User: The target is thioredoxin: MAVVELNKESFQKTVTGSDFVIVDFWAPWCGPCRSFAPTYEKVSDDHPNIIFAKVNTEEEREIAQYFQIRSIPTLMIFRENVIIFNQPGALPEGSFRELVQKAGELDMVEVHKQIKEENNST
The starting design is a 68-residue minibinder: SVEELKEQAENILRRMKEAIERMEDPEEQRKIYEEMKKLYEEAKEENTEESLIFFLIIAFHPFRKFFQ

Backbone model:
């Protein structure tokens, strides 16, 4: 329902402990970020079982560094501890809703299988 | 388990290093590798599943850039 503002500690807890997290990386000086925020919140209202979060990159520089955030806004989607979407740019409401739906429909069994095969570990 | 997560993390780091050794111009990838190594040492010192899972989430992203 409400968009969650994350700091370093709560970001780690959220993305490790939840199976579907969306993060809007933003900053107060960023006009496009502020223009996107109402759309982000509106979509969040329709998905109470998904965590919609935001990270202020001016306040959370370490998080931005970890994920190599080089432009904002950037949307990132975590499914079952895997980053499945990471792209700069805001999206129109319709496109963002479609993205959320497709992220939910992703076959995570197959995703985990591919990661295991790429890592070539036991 | 903490030990299984460490094994996965060390596998990723090893493969990053091996990939960098085969690159003609590895400068950006070497910087990423050093940052990941530092982050892993922090997670290893804390020695919890949460911190190691967090490392893996971060590391799998740039690892894919080395191969895809």
């Amino acid at each position: 329902m409400a968009v969650v503002e994350l700091n370093k500690e709560s970001f780690q807890k959220t993305v490790t402990g939840s199976d579907f997290v969306i993060v809007d990386f933003w900053a107060p000086w960023c006009g496009p970020c502020r223009s996107f925020a109402p759309t982000y919140e509106k979509v969040s209202d329709d998905h109470p079982n998904i965590i919609f979060a935001k990270v202020n990159t001016e306040e959370e520089r370490e998080i931005a560094q970890y994920f190599q955030i080089r432009s904002i806004p950037t949307l990132m989607i975590f499914r079952e501890n895997v980053i499945i979407f990471n792209q700069p740019g805001a999206l129109p409401e319709g496109s963002f809703r479609e993205l959320v739906q497709k992220a939910g429909e992703l076959d995570m069994v197959e995703v985990h299988k591919q990661i295991k095969e790429e890592n070539n570990s036991t | 388990s903490v030990e299984e997560l460490k094994e996965q993390a060390e596998n990723i780091l090893r493969r990053m290093k091996e990939a960098i050794e085969r690159m003609e111009d590895p400068e950006e990838q070497r910087k990423i590798y050093e940052e990941m190594k530092k982050l892993y040492e922090e997670a290893k010192e804390e020695n919890t599943e949460e911190s190691l899972i967090f490392f893996l989430i971060i590391a799998f992203h740039p690892f894919r850039k080395f191969f895809q």
What does the site look like?

Model: The binder's third helix lays F54, I57 and I58 across a largely hydrophobic target patch that includes F11, V15, Y66, F67, F78 and I83. Around it, binder E28 and R64 form salt bridges with target R70 and E118. Every structure and binding effect here comes from computation, not experiment.

User: Would E50→D + K65→R tighten or loosen the predicted grip?

Model: Loosen it, greatly. Binder E50, on helix 3, hydrogen-bonds to target Q12, whereas D50 only grazes it, probably because aspartate is shorter. Binder K65 brushes target Q68, and R65 has no lasting partner.

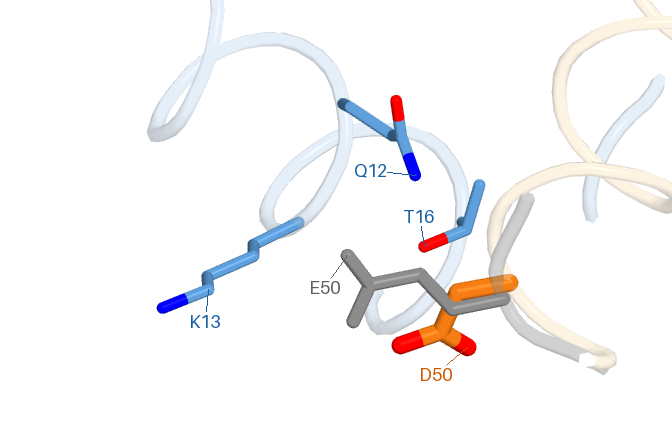
E50→D beside target Q12, K13 and T16, with the old side chain gray, the new one orange and target residues blue. In every panel, a dashed line is a polar contact in that particular model; a bond that most other predictions lack is treated as absent in the text.

User: Is E35→L + F60→R worth synthesizing for tighter binding?

Model: Likely yes: predicted binding improves, making this the baseline. On helix 2, binder E35 hardly reaches target Q65, while L35 nestles against target Q65 and Y66, plausibly adding hydrophobic contact. Binder R60 touches target I115 less than F60 does, and binder E42 gains bonds to target K8 and Y66, though near the like-charged target E62. Neither change can be credited alone.

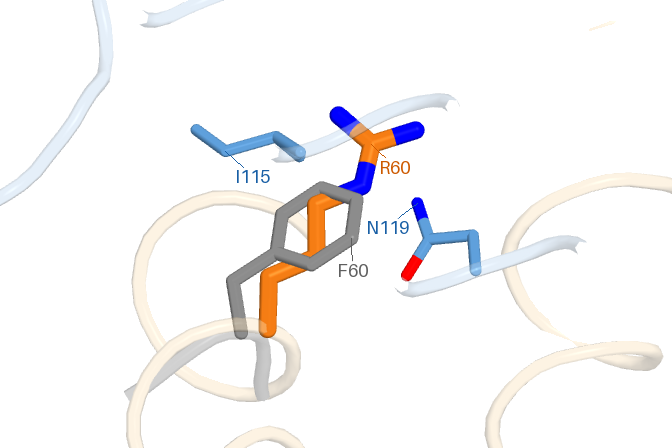
F60→R beside target I115 and N119.

User: Can F63→Y + F67→I out-bind the baseline?

Model: No, a tie is predicted, so the baseline stays. Binder position 63 remains off the target. In the binder's tail, I67 newly meets target I84, F85 and A103, without evident benefit.

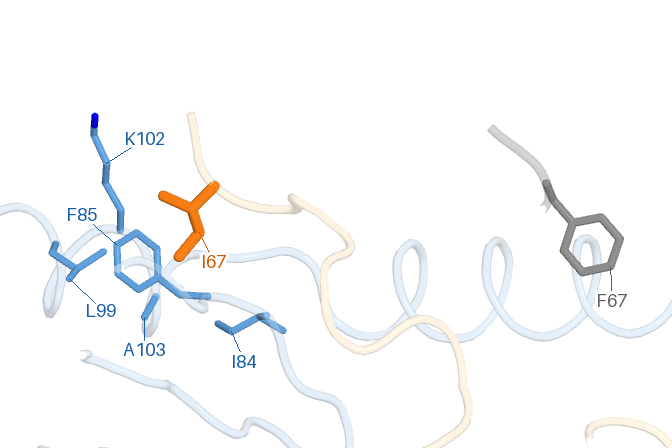
F67→I near target I84, F85 and A103, with the old binder laid onto the new pose.

User: Up, down or flat: where does L39→F + E46→I send predicted binding?

Model: Down, sharply. In the baseline's second helix, L39 rests against target Y66 and E46 hydrogen-bonds to target Q12. The mutant cannot be placed reliably, so crowding and a lost hydrogen bond are only possible explanations.

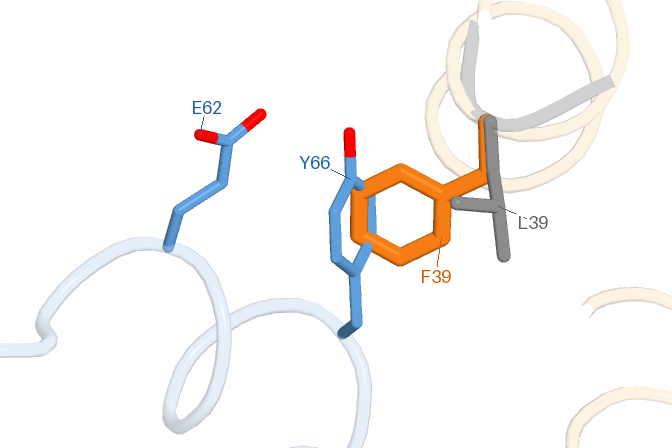
L39→F near target E62 and Y66, with the mutant laid onto the earlier pose.

User: Would I58→K + P62→K strengthen or weaken the modelled hold?

Model: Weaken it severely. Binder I58 covers target Y66 and F67, while K58 keeps only the tyrosine, bonding to its backbone. Binder K62 turns a faint touch on target Q68 into a hydrogen bond, but the salt bridge to target R70 disappears. A charge probably suits this aromatic patch poorly.

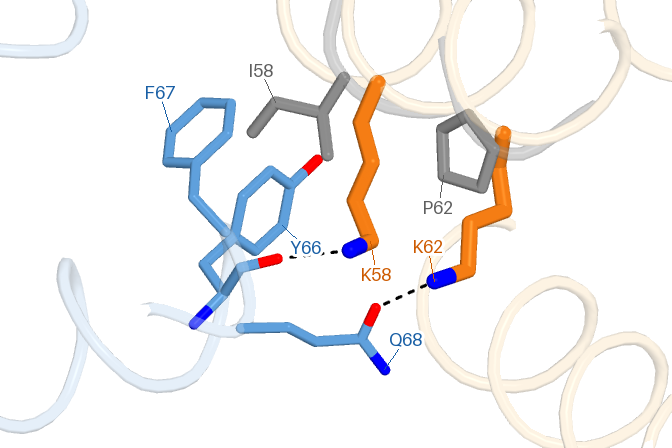
I58→K + P62→K beside target Y66, F67 and Q68.

User: Is K38→E + F66→Y worth making?

Model: Probably: it is predicted to bind better and becomes the baseline. Binder position 38 gives up faint contacts with target E62 and Y66, the binder's new Y66 just reaches target Q68, and binder H61 settles against target N86. These small shifts do not clearly explain the gain.

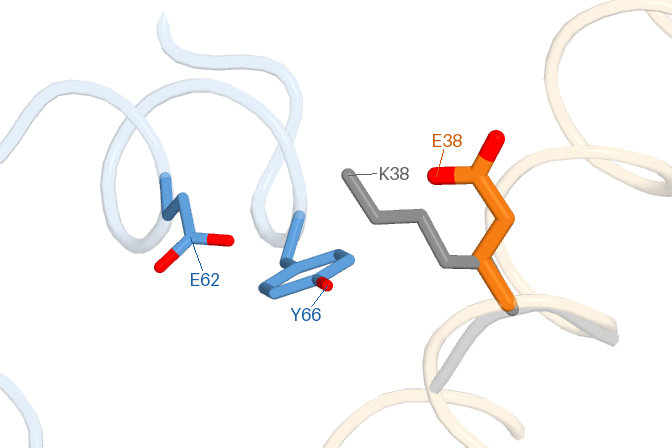
K38→E near target E62 and Y66.

User: Could E50→M + I57→Y beat the baseline?

Model: No, it is predicted to fall far short, in a different pose. Binder position 50 leaves target Q12 for the area around F85 and L91, while position 57 moves from the target's V15 and F78 patch to I84, F85 and N86. Losing a hydrogen bond, adding bulk, or both may disfavor the original fit.

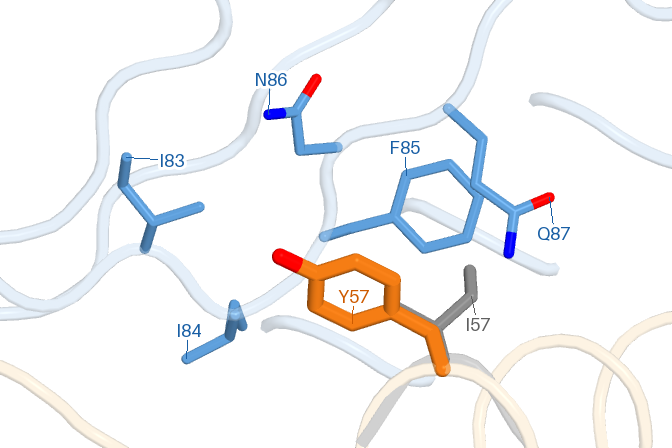
I57→Y near target I84, F85 and N86, with the old binder laid onto the new pose.

User: Is computed binding up, down or flat with I57→N + P62→Q?

Model: Down. Binder N57 and Q62 hydrogen-bond to the target backbone at N81 and Y66, but isoleucine's contacts with target V15, T16, F78 and I83 vanish. The polar bonds apparently cannot replace that hydrophobic coverage.

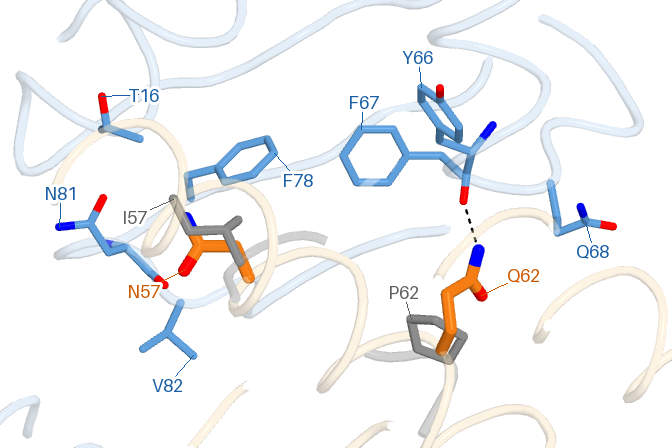
I57→N + P62→Q among target Y66, Q68, F78 and N81.

User: Would D25→N + P62→L tighten or loosen the expected grip?

Model: Tighten it, and both changes carry forward. Binder L62 leans on target Q68, which proline only skims, and binder Y66 now lies against target Q68 and R70. Leucine may offer more surface and a more regular helix. Binder loop position 25 stays off the target, though its contribution cannot be excluded.

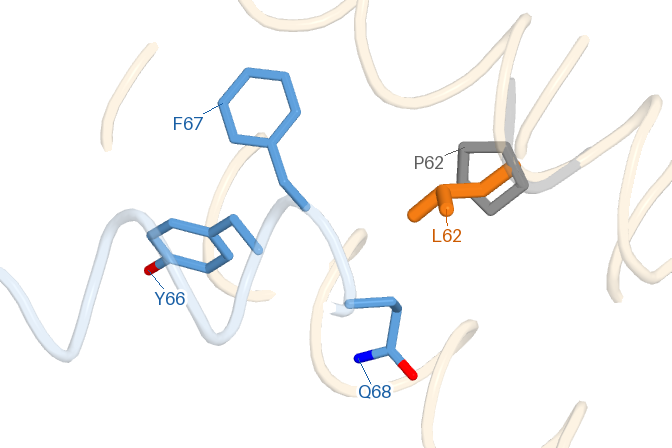
P62→L beside target Y66, F67 and Q68.

User: Does L39→Y + I57→G merit synthesis?

Model: No, predicted binding is much worse. Without a side chain, binder G57 loses target V15 and F78 and scarcely reaches N81 and I83, probably leaving a cavity. Binder Y39 keeps target Y66 and bonds to the backbone of target E62, but binder E42 loses its bonds to target K8 and Y66.

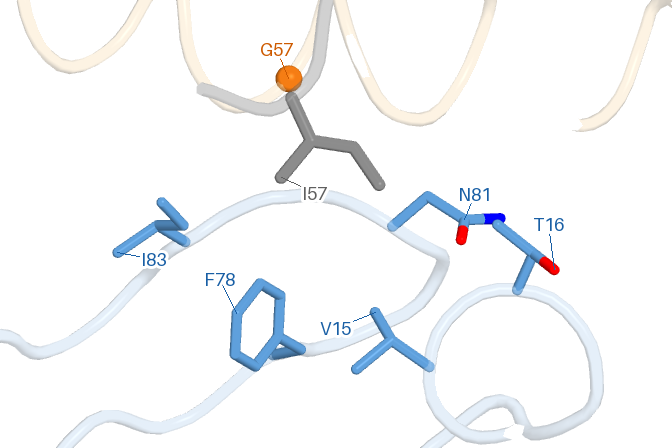
I57→G among target V15, F78, N81 and I83.

User: Can R15→V + F54→Q out-bind the baseline?

Model: No, it is expected to fall well short, and its placement is uncertain. In the baseline, R15 on helix 1 bonds to the backbone of target S121, and F54 sits among target F11, Q12, V15, T16 and F67. Valine cannot make that bond, and glutamine is presumably a poor substitute for the ring.

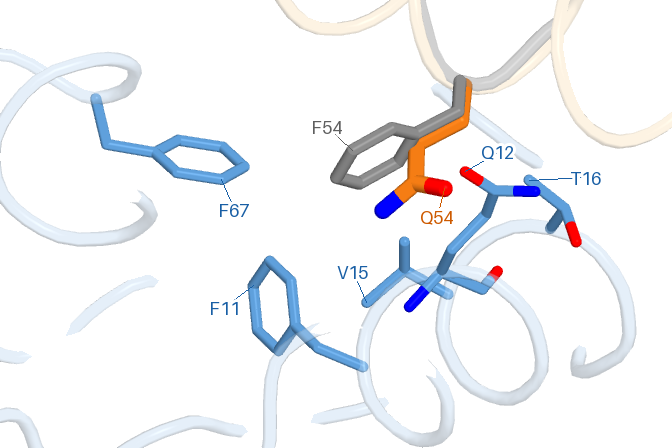
F54→Q near target F11, V15 and F67, with the mutant laid onto the earlier pose.

User: Up, down or flat for R15→K + I57→M?

Model: Flat, by prediction, so neither is kept. Binder K15 retains the backbone bond to target S121 and adds one to E118. Binder M57 keeps isoleucine's partners and adds target T16, suggesting that a flexible hydrophobic chain also fits.

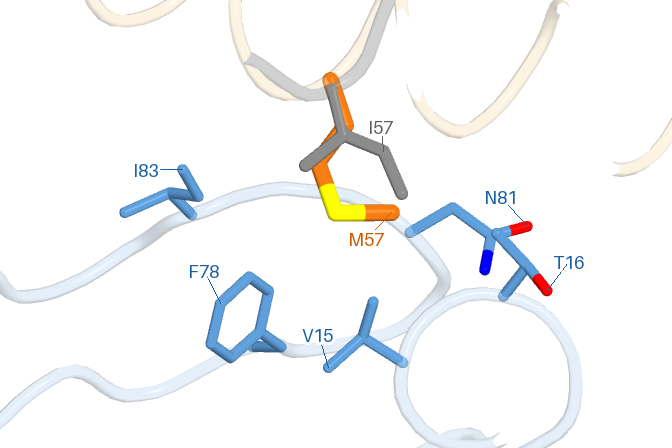
I57→M among target V15, T16, F78, N81 and I83.

User: Would E42→M + F54→D firm up or loosen the modelled hold?

Model: Loosen it drastically, leaving no trustworthy pose. Methionine cannot reproduce binder E42's salt bridge to target K8, and aspartate would bring a charge to where binder F54 meets target F11, V15 and F67. Either could be responsible.

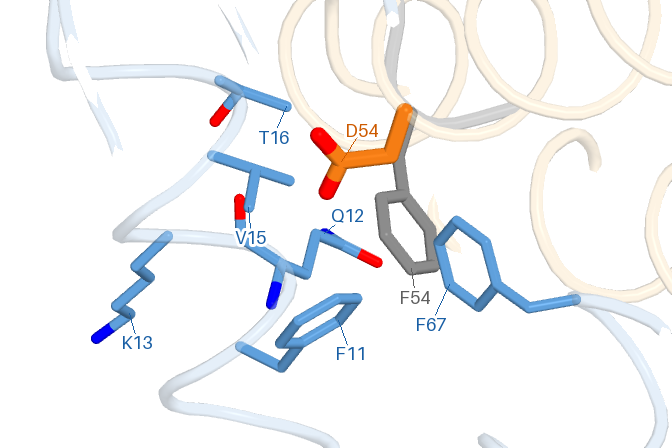
F54→D near target F11, V15 and F67, with the mutant laid onto the earlier pose.

User: Is R14→N + K65→Q worth synthesizing?

Model: Probably not; predicted binding looks unchanged. Binder R14 and K65 only brush target T122 and N86, and their replacements make no stable contact, so little seems to be at stake.

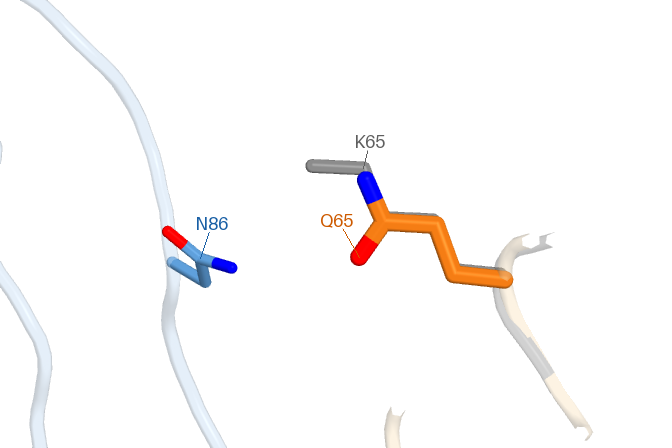
K65→Q near target N86.

User: Could H61→V + L62→F outdo the baseline?

Model: No, computed binding is far weaker. Binder V61 keeps target I83 but loses histidine's contact and hydrogen bond with target N86. Binder F62 touches target Y66 as well as Q68, while binder Y66 loses target R70. The missing bond, the larger ring, or both may be costly.

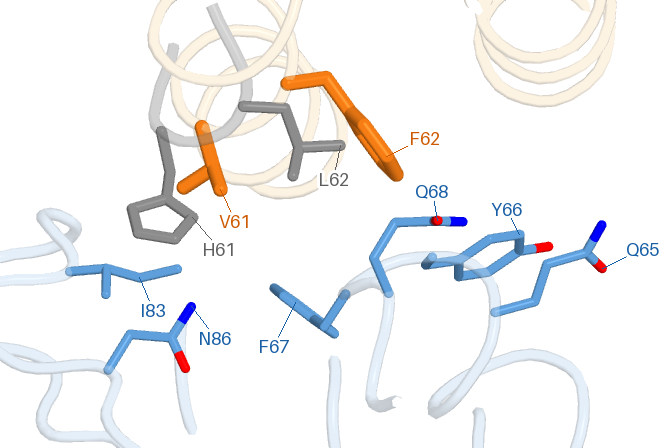
H61→V + L62→F among target Y66, Q68, I83 and N86.

User: Does L35→H + K65→S move predicted binding up, down or neither?

Model: Down. Binder H35 still meets target Q65 and Y66, but the hydrogen bonds from binder E42 and E46 disappear. Binder S65 sheds only a faint contact with target N86, so the more polar histidine may be unsettling helix 2.

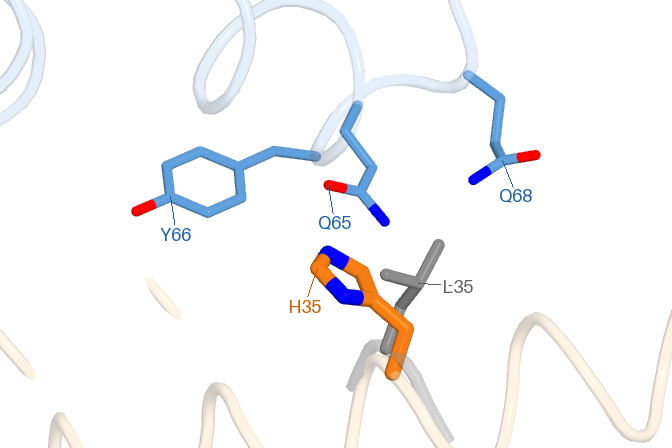
L35→H beside target Q65, Y66 and Q68.

User: Would Q8→E + E38→K tighten or loosen the predicted grip?

Model: Neither, likely, and the baseline stands. Binder position 8 loses a glancing contact with target N119. Restoring binder K38 trades a light touch on target Y66 for a salt bridge with target E62, perhaps too exposed to water to help.

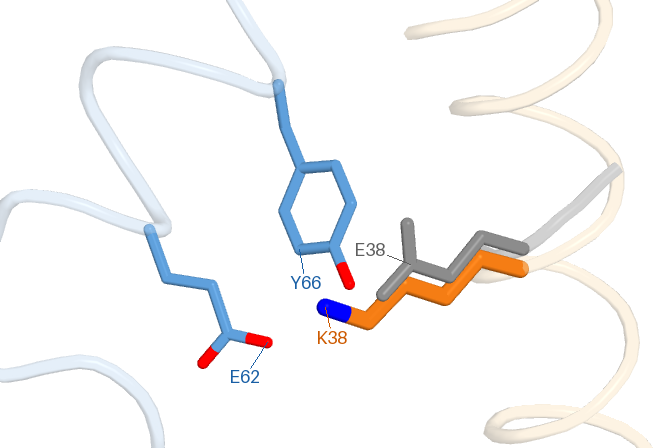
E38→K near target E62 and Y66.

User: Which design comes out best overall?

Model: The one carrying D25→N + E35→L + K38→E + F60→R + P62→L + F66→Y, with a confidently modelled interface and far better predicted binding than the start: SVEELKEQAENILRRMKEAIERMENPEEQRKIYELMKELYEEAKEENTEESLIFFLIIARHLFRKYFQ

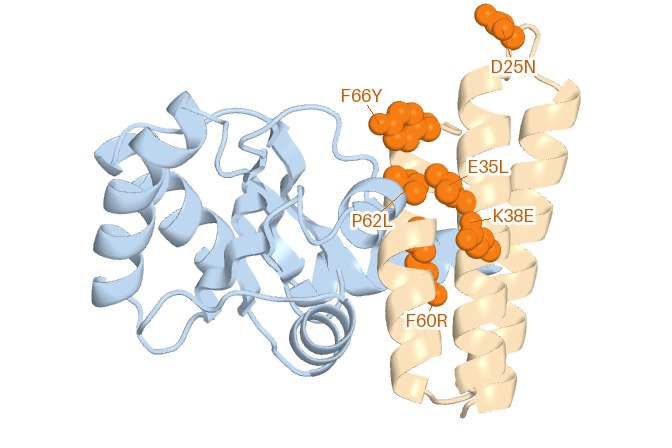
The final complex, with the target pale blue, the binder pale orange and side chains that differ from the start as orange spheres.

User: What does this target want from a binder?

Model: The predictions favor a hydrophobic center on binder helix 3: an aromatic F54, isoleucine or methionine at 57, and I58 against target Y66 and F67. They also favor binder leucines at 35 and 39 around target Y66, and at 62 beside target Q68.

At the rim, the favored design keeps polar side chains that reach their partners: binder E46 and E50 to target Q12, binder H61 to target N86, and binder E28, E42 and R64 to target R70, K8 and E118, respectively.

Because changes come in pairs, single-position lessons are inferences. Still, the predictions argue against polar or charged residues in the center, glycine or tyrosine at binder position 57, and trading hydrophobic coverage for extra hydrogen bonds.